A lone arginine, the only charged residue at the site, lay on a strand among hydrophobic and polar neighbours in a fascin-like domain-containing protein from Fusarium oxysporum. The binder facing it was a nanobody. All structures and outcomes described here were computed, and none was measured in an assay.

Target sequence: MLALATLGKYVASAANGGHLSASGTSANDAYAFSSVYVPNAGTLQLARSNQYVTADQSGASALSATRATASTWERFIIRQKIGESQGVYSIKAASNGKYVRVGGDGALVNDGAVENDATGFRFVKA

Starting nanobody sequence: QVQLQESGGGLEQPGGSLRLSCATSGVTVSINVVGWYRQAPGKQRELVATFSSGGRIKYADFVEGRFTISRDNAKNTVYLQMNGLRPEDTAVYYCHALAYNYEIGLLVEYWGQGTQVTVSS

The two are predicted to dock like this:
Amino acid sequence: MLALATLGKYVASAANGGHLSASGTSANDAYAFSSVYVPNAGTLQLARSNQYVTADQSGASALSATRATASTWERFIIRQKIGESQGVYSIKAASNGKYVRVGGDGALVNDGAVENDATGFRFVKA
Amino acid sequence: QVQLQESGGGLEQPGGSLRLSCATSGVTVSINVVGWYRQAPGKQRELVATFSSGGRIKYADFVEGRFTISRDNAKNTVYLQMNGLRPEDTAVYYCHALAYNYEIGLLVEYWGQGTQVTVSS
Repeated sequence: MLALATLGKYVASAANGGHLSASGTSANDAYAFSSVYVPNAGTLQLARSNQYVTADQSGASALSATRATASTWERFIIRQKIGESQGVYSIKAASNGKYVRVGGDGALVNDGAVENDATGFRFVKA
Repeated sequence: QVQLQESGGGLEQPGGSLRLSCATSGVTVSINVVGWYRQAPGKQRELVATFSSGGRIKYADFVEGRFTISRDNAKNTVYLQMNGLRPEDTAVYYCHALAYNYEIGLLVEYWGQGTQVTVSS
């Protein structure tokens, strides 16, 4: 099981259980994920619901853990970020080639055109 | 950290040859796919050749038998032998790997910094 950490926060739900956000102040607040691998990509499945993270509407909506099955929008590529501290990774949606970043409201959004747009994430055992 | 280090790029004339090398160093990973991509100015990065863990080799159509990918497992190095070079082959060539990283338990994509290949017209 893995928690995602970025910007001094952990990835958790927004207040109403909607989109994923960089909102958890401690590891106890963090959502725990598992990963299932497919050729050339992976998925992130939220442990508490068994639902997959999706770049919904091909990335037009913020990320959410709302899909019962993994298809095109649930495939992500984890990449080691060059020039960053050790253990920092980018997340890219395989469906549209765009990177995940943390928006101004804290939500995880899939609109980064190039890797330099991507928010860096660490993966922490939960 | 895993590092991919390319070498062997340079300037050649049409019809010439170059051999690119990519050395892998850092933490232990299980390589799923390793290979070469290239990016010419103003173009998208495109596949050149891959070598998968099952030994399967794939080449892009534009290679037309001119390039050969190979691996030296003892040196953790993959090679791209480039023969019959053409001006269209001018690009930055990147080593690429998709590998399971045992320290974090994830399949991770790694890229090298790139090596310039220039074929004069």

Numbering runs sequentially along each chain, without an antibody scheme. Initially, the binder's CDR3 loop supplied most contacts. Its Glu109 formed a salt bridge with that arginine, the target's Arg79, and backbone hydrogen bonds with the target's Ile78 and Gln80. Each step mutated the parent sequence, meaning the best design so far.

The first step changed isoleucine 104 to valine and leucine 106 to methionine, and the modelled interaction got weaker. Ile104 had rested on the target's Tyr89, and Leu106 on its Leu2 and Phe123. The variant had no reliable pose, so neither mutation could be singled out, and the parent stayed.

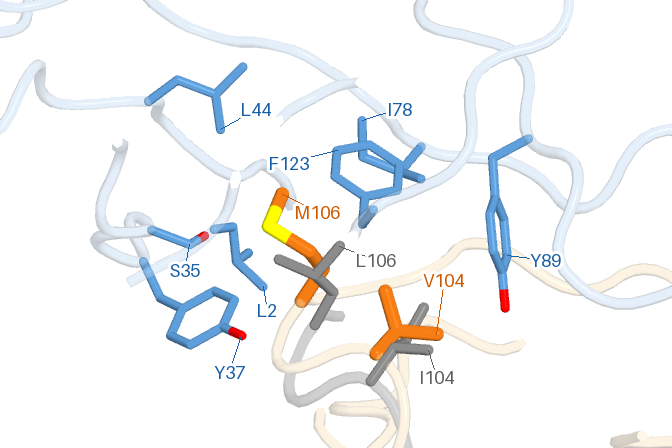
Isoleucine 104 to valine and leucine 106 to methionine near the target's Leu2, Tyr89 and Phe123, with old side chains gray, new ones orange and target residues blue. Here and below, any dashes link polar atoms that lie close in one sampled model; the text counts only contacts that most of the models share.

Mutating leucine 98 to phenylalanine and tyrosine 100 to arginine improved the modelled interface. Phe98 lay against the target's Asn40, as leucine had, while Arg100 grazed the target's Ser35, where tyrosine had made no steady contact. These small differences did not clearly explain the gain. Both mutations entered the parent sequence.

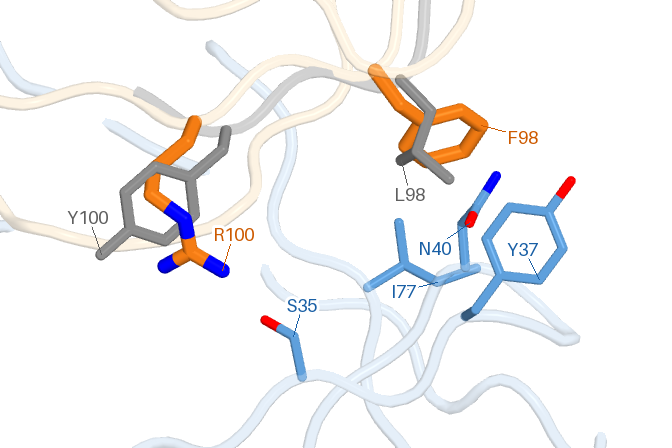
Leucine 98 to phenylalanine and tyrosine 100 to arginine, with the target's Ser35, Asn40 and Ile77.

Next came phenylalanine 98 to glycine, asparagine 101 to glutamate and valine 108 to arginine, which together were predicted to weaken binding greatly. No dependable pose emerged. The change removed the ring beside the target's Asn40, replaced a hydrogen-bond partner of its Tyr89, and put a charge where valine had nestled against its Ile78, Arg79, Gln80 and Tyr89. Any of these could have been costly.

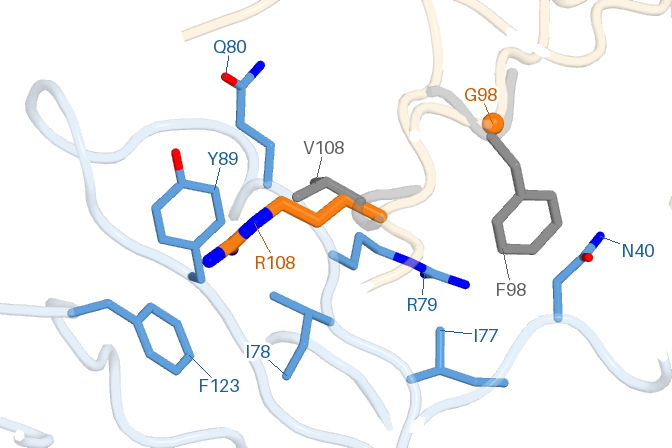
Valine 108 to arginine and phenylalanine 98 to glycine, overlaid on the earlier pose near the target's Asn40, Ile78 and Arg79.

For isoleucine 104 to valine with glutamate 109 to arginine, the predicted effect was strongly negative, and the binder could not be placed with confidence. Reversing the charge at 109 plausibly turned the salt bridge with the target's Arg79 into repulsion. However, shortening Ile104, which touched the target's Tyr89 and Phe123, may also have contributed.

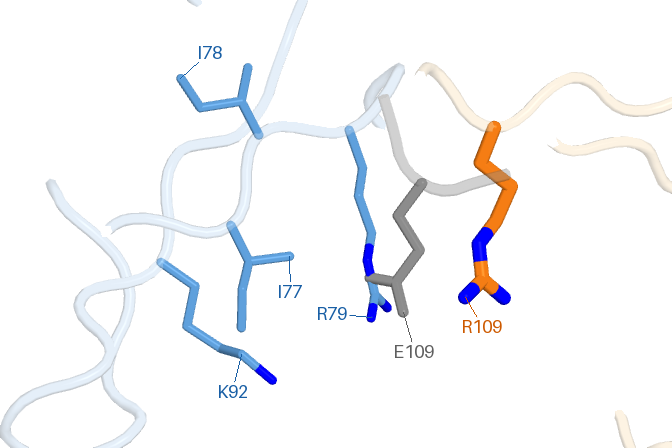
Glutamate 109 to arginine beside the target's Ile77, Ile78 and Arg79.

On its own, leucine 106 to methionine was expected to enhance affinity. Methionine kept leucine's contacts with the target's Leu2, Phe33 and Phe123 and also reached Ile78, probably because its unbranched, flexible chain fitted further into this hydrophobic patch. It was carried forward. The result cast suspicion on Val104 in the first step, although the parent had changed since then.

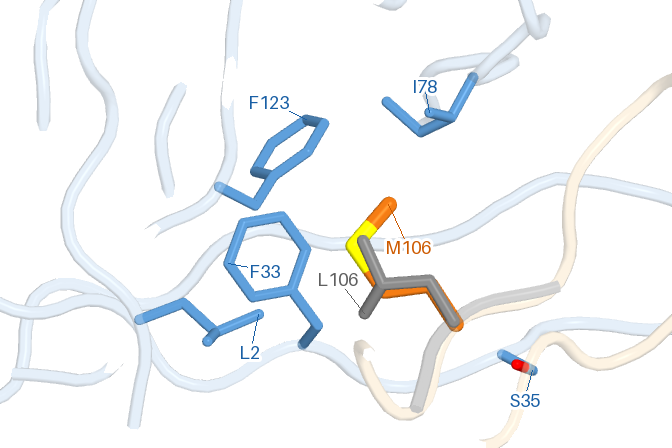
Leucine 106 to methionine among the target's Leu2, Phe33, Ile78 and Phe123.

With valine 33 to isoleucine, asparagine 101 to aspartate and isoleucine 104 to valine, the modelled interface deteriorated sharply and the pose became uncertain. Val33, in CDR1, had only brushed the target's Asn40, whereas Asn101 and Ile104 had both engaged its Tyr89. Valine at 104 again accompanied a loss, though never in isolation.

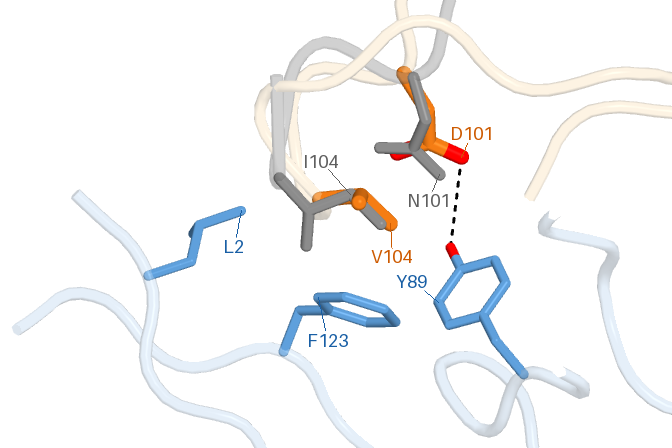
Isoleucine 104 to valine and asparagine 101 to aspartate near the target's Leu2, Tyr89 and Phe123.

Changing methionine 106 to isoleucine and leucine 107 to phenylalanine made the modelled interaction much weaker. Ile106 no longer reached the target's Phe33 or Ile78. Phe107 stayed against the target's Tyr37 and gained a backbone hydrogen bond to its Ser35, but the binder shifted, pulling Val108 off the target's Ile78 and Arg79. The new bond apparently could not repay the lost packing.

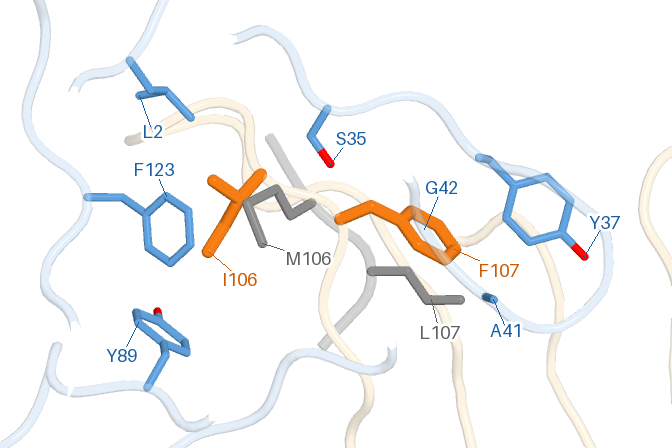
Leucine 107 to phenylalanine and methionine 106 to isoleucine, with the target's Ser35, Tyr37 and Phe123.

The pairing of asparagine 101 to phenylalanine and glycine 105 to proline was expected to reduce affinity substantially, and it yielded no trustworthy pose. Phenylalanine could not reproduce asparagine's side-chain hydrogen bonding beside the target's Tyr89. Proline may have restricted the loop where glycine had skimmed the target's Phe33.

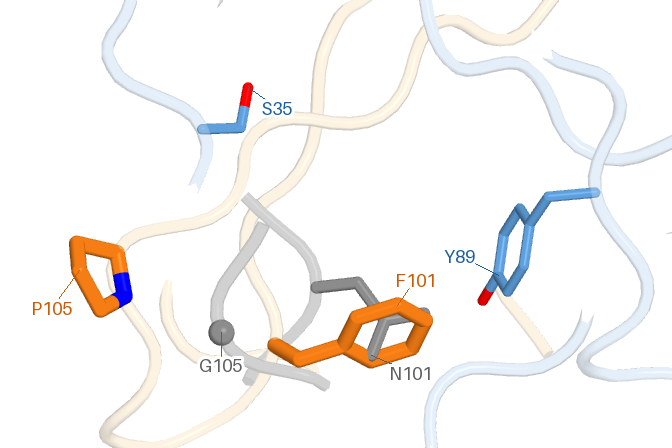
Asparagine 101 to phenylalanine and glycine 105 to proline near the target's Ser35 and Tyr89.

Another step combined methionine 106 to phenylalanine, leucine 107 to asparagine and tyrosine 110 to proline, with a strongly negative predicted effect. Without a credible pose, the causes remained conjecture. A rigid ring replaced methionine in the hydrophobic patch, a polar group replaced leucine against the target's Tyr37, and proline removed the ring that had leaned on its Gln80.

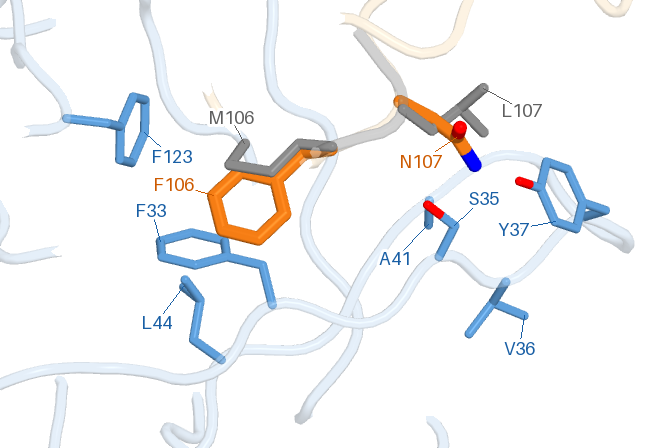
Methionine 106 to phenylalanine and leucine 107 to asparagine, overlaid on the earlier pose near the target's Phe33, Tyr37 and Phe123.

The single mutation isoleucine 104 to tyrosine was predicted to weaken binding considerably. Isoleucine had packed against the target's Tyr89 and Phe123, but tyrosine made only glancing contact with these and with Leu2. Despite some gains around the target's Ser35 and Tyr37, Met106 lost the target's Phe33 and Val108 lost its Arg79. The larger ring seemed to fit poorly and unsettle its neighbours.

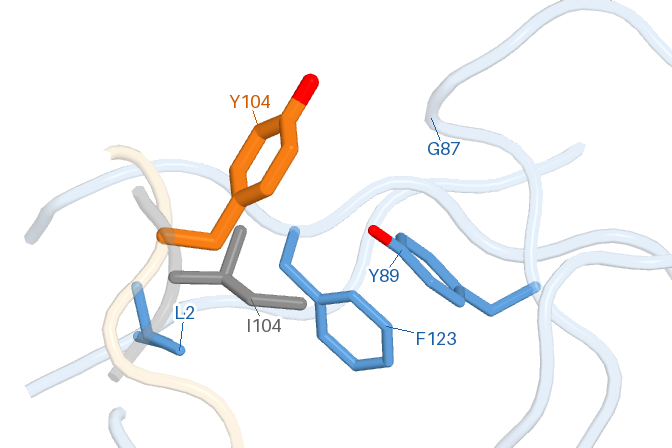
Isoleucine 104 to tyrosine beside the target's Leu2, Tyr89 and Phe123.

After glycine 105 to methionine, leucine 107 to aspartate and valine 108 to phenylalanine, the modelled interaction got far weaker, with no settled pose. Added bulk at 105 or 108 may have crowded the loop, and aspartate put a charge where leucine had covered the target's Tyr37 and Asn40.

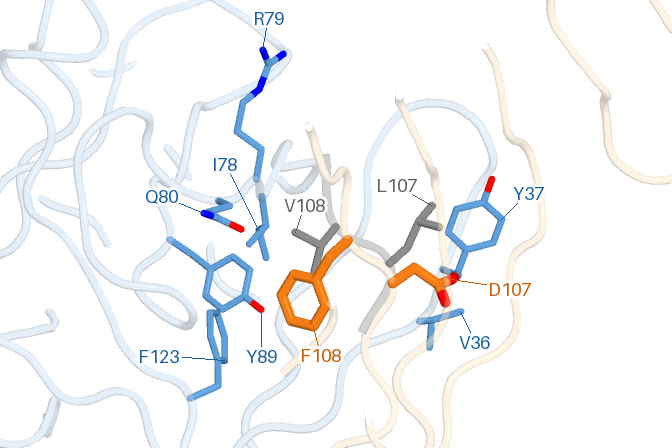
Valine 108 to phenylalanine and leucine 107 to aspartate near the target's Tyr37, Ile78 and Tyr89.

Combining phenylalanine 98 to valine, arginine 100 to lysine and valine 108 to proline was expected to reduce affinity steeply. Again the placement was unreliable. Phe98 had by now been touching the target's Ile77 as well as Asn40, a span probably too long for valine. Proline might have distorted the backbone beside Glu109, while Arg100 had offered only a faint contact with the target's Tyr37.

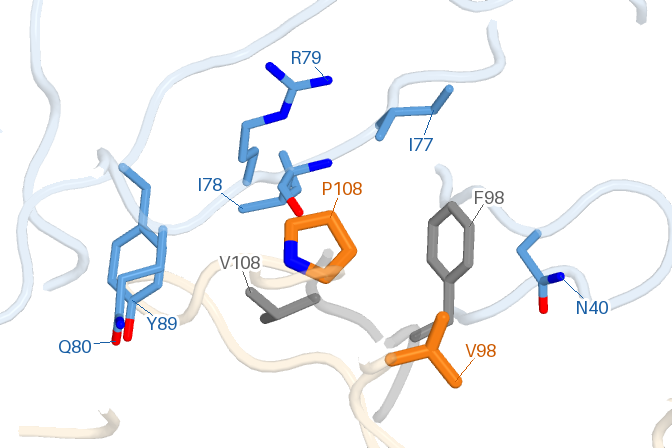
Valine 108 to proline and phenylalanine 98 to valine, overlaid on the earlier pose near the target's Asn40, Ile77 and Ile78.

When phenylalanine 98 to methionine was tried alone, the modelled interface deteriorated. Methionine retained the contact with the target's Asn40 but lost Ile77, suggesting that hydrophobicity was insufficient without the breadth of the ring.

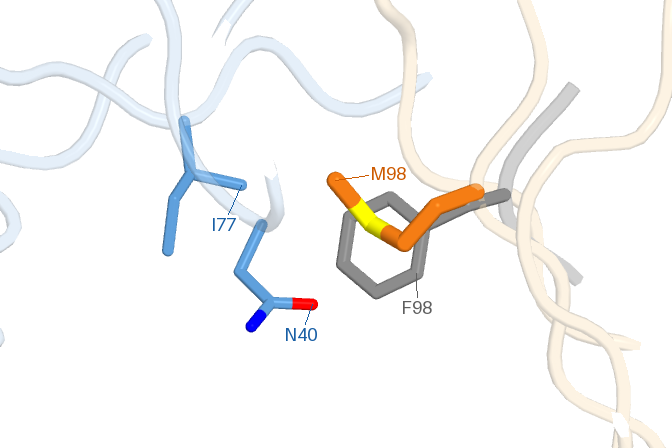
Phenylalanine 98 to methionine with the target's Asn40 and Ile77.

Reverting phenylalanine 98 to leucine had a strongly negative predicted effect. Leucine touched the target's Tyr37 and Asn40 but likewise missed Ile77. This isolated the value of Phe98 in the current parent, although the contacts did not explain why leucine fared worse than methionine.

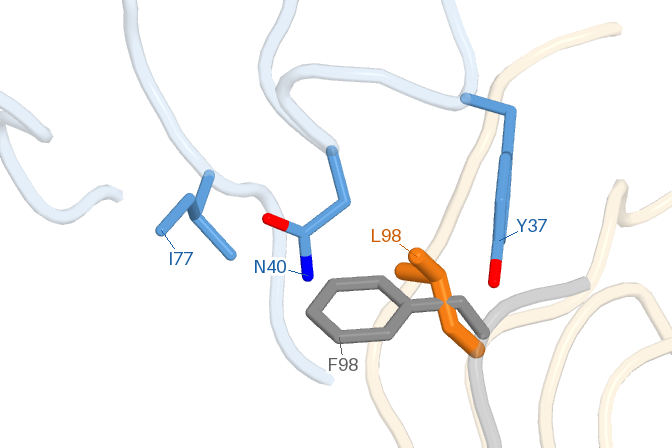
Phenylalanine 98 to leucine with the target's Tyr37, Asn40 and Ile77.

Together, valine 33 to glutamate, leucine 107 to valine and valine 108 to isoleucine were predicted to strengthen binding. The pose shifted, and Glu33 hydrogen-bonded to the target's Tyr37 and Asn40, including the latter's backbone, something valine's side chain could not do. Val107 lay along the target's Ser35, Val36, Tyr37 and Gly42, with a backbone hydrogen bond to Ser35. Ile108 held the target's Ile78 and Tyr89 but left Arg79.

Elsewhere, the binder's Gln1 gained a hydrogen bond to the target's Gln86, while backbone bonds to its Gln80 were lost and Met106 left its Ile78. A closer fit along the target's loop probably outweighed these losses, though no mutation could take sole credit. All three joined the parent sequence.

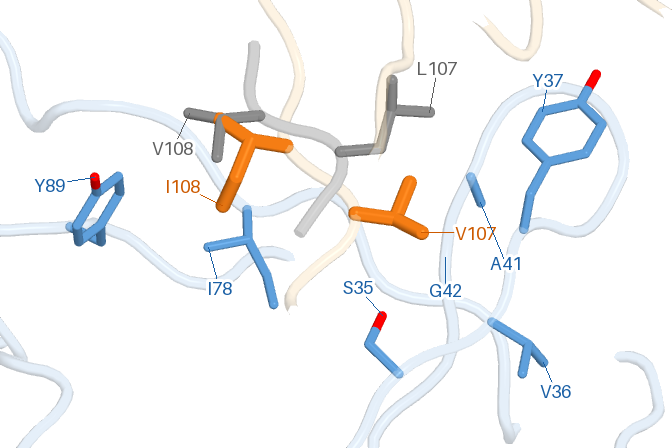
Leucine 107 to valine and valine 108 to isoleucine near the target's Ser35, Tyr37, Ile78 and Tyr89.

With methionine 106 to tyrosine and valine 107 to leucine, the modelled interaction got much weaker. Tyr106 hydrogen-bonded to the backbone of the target's Gly42 and Thr43 but gave up methionine's contacts with Leu44 and Phe123. Leu107 kept only the target's Tyr37, and Glu33 lost its hold on that residue. The bulkier pair may have disrupted the fit along the loop, and the parent stayed.

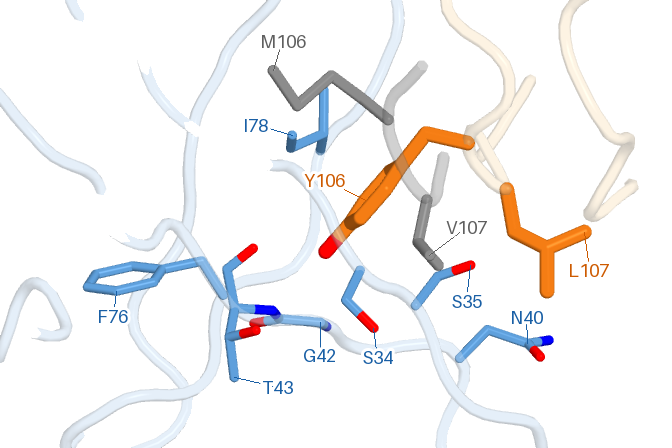
Methionine 106 to tyrosine and valine 107 to leucine near the target's Ser35, Gly42 and Thr43.

The best design overall carried Glu33, Phe98, Arg100, Met106, Val107 and Ile108. Its interface was modelled with confidence, and its predicted binding was far stronger than that of the starting nanobody.

Final nanobody sequence: QVQLQESGGGLEQPGGSLRLSCATSGVTVSINEVGWYRQAPGKQRELVATFSSGGRIKYADFVEGRFTISRDNAKNTVYLQMNGLRPEDTAVYYCHAFARNYEIGMVIEYWGQGTQVTVSS

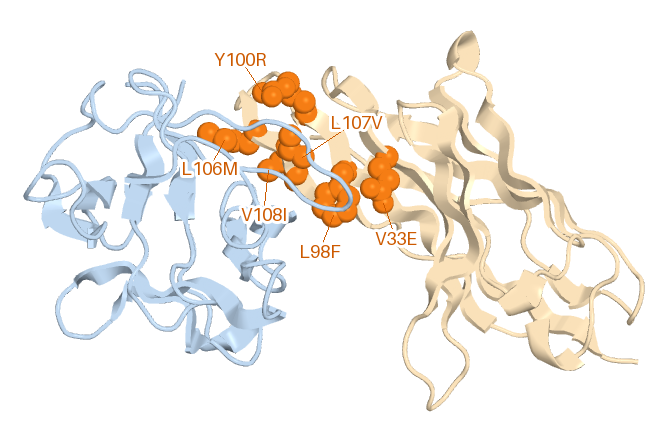
The whole final complex, with the target pale blue, the binder pale orange and side chains that differ from the start as orange spheres.

Against this target, the predictions favored a hydrophobic CDR3 flanked by polar anchors. The clearest binder preferences were an aromatic ring at 98, spanning the target's Asn40 and Ile77, isoleucine at 104 against its Tyr89 and Phe123, and flexible methionine at 106 against its Phe33 and Phe123. Favored as a group were glutamate at 33, bonding to the target's Tyr37 and Asn40, compact valine at 107 along its loop, and isoleucine at 108 on its Ile78 and Tyr89. The best design also kept Glu109 paired with the target's Arg79 and had Arg100 bonded to the backbone of its Ser35.

The predictions disfavored tyrosine at 104 and methionine or leucine at 98. Less certainly, because these came in combinations, they argued against valine at 104, replacing Asn101, aromatic rings at 106 to 108, charges at 107 or 108, charge reversal at 109, and prolines in CDR3. New hydrogen bonds were no guarantee of stronger predicted binding when existing packing was lost.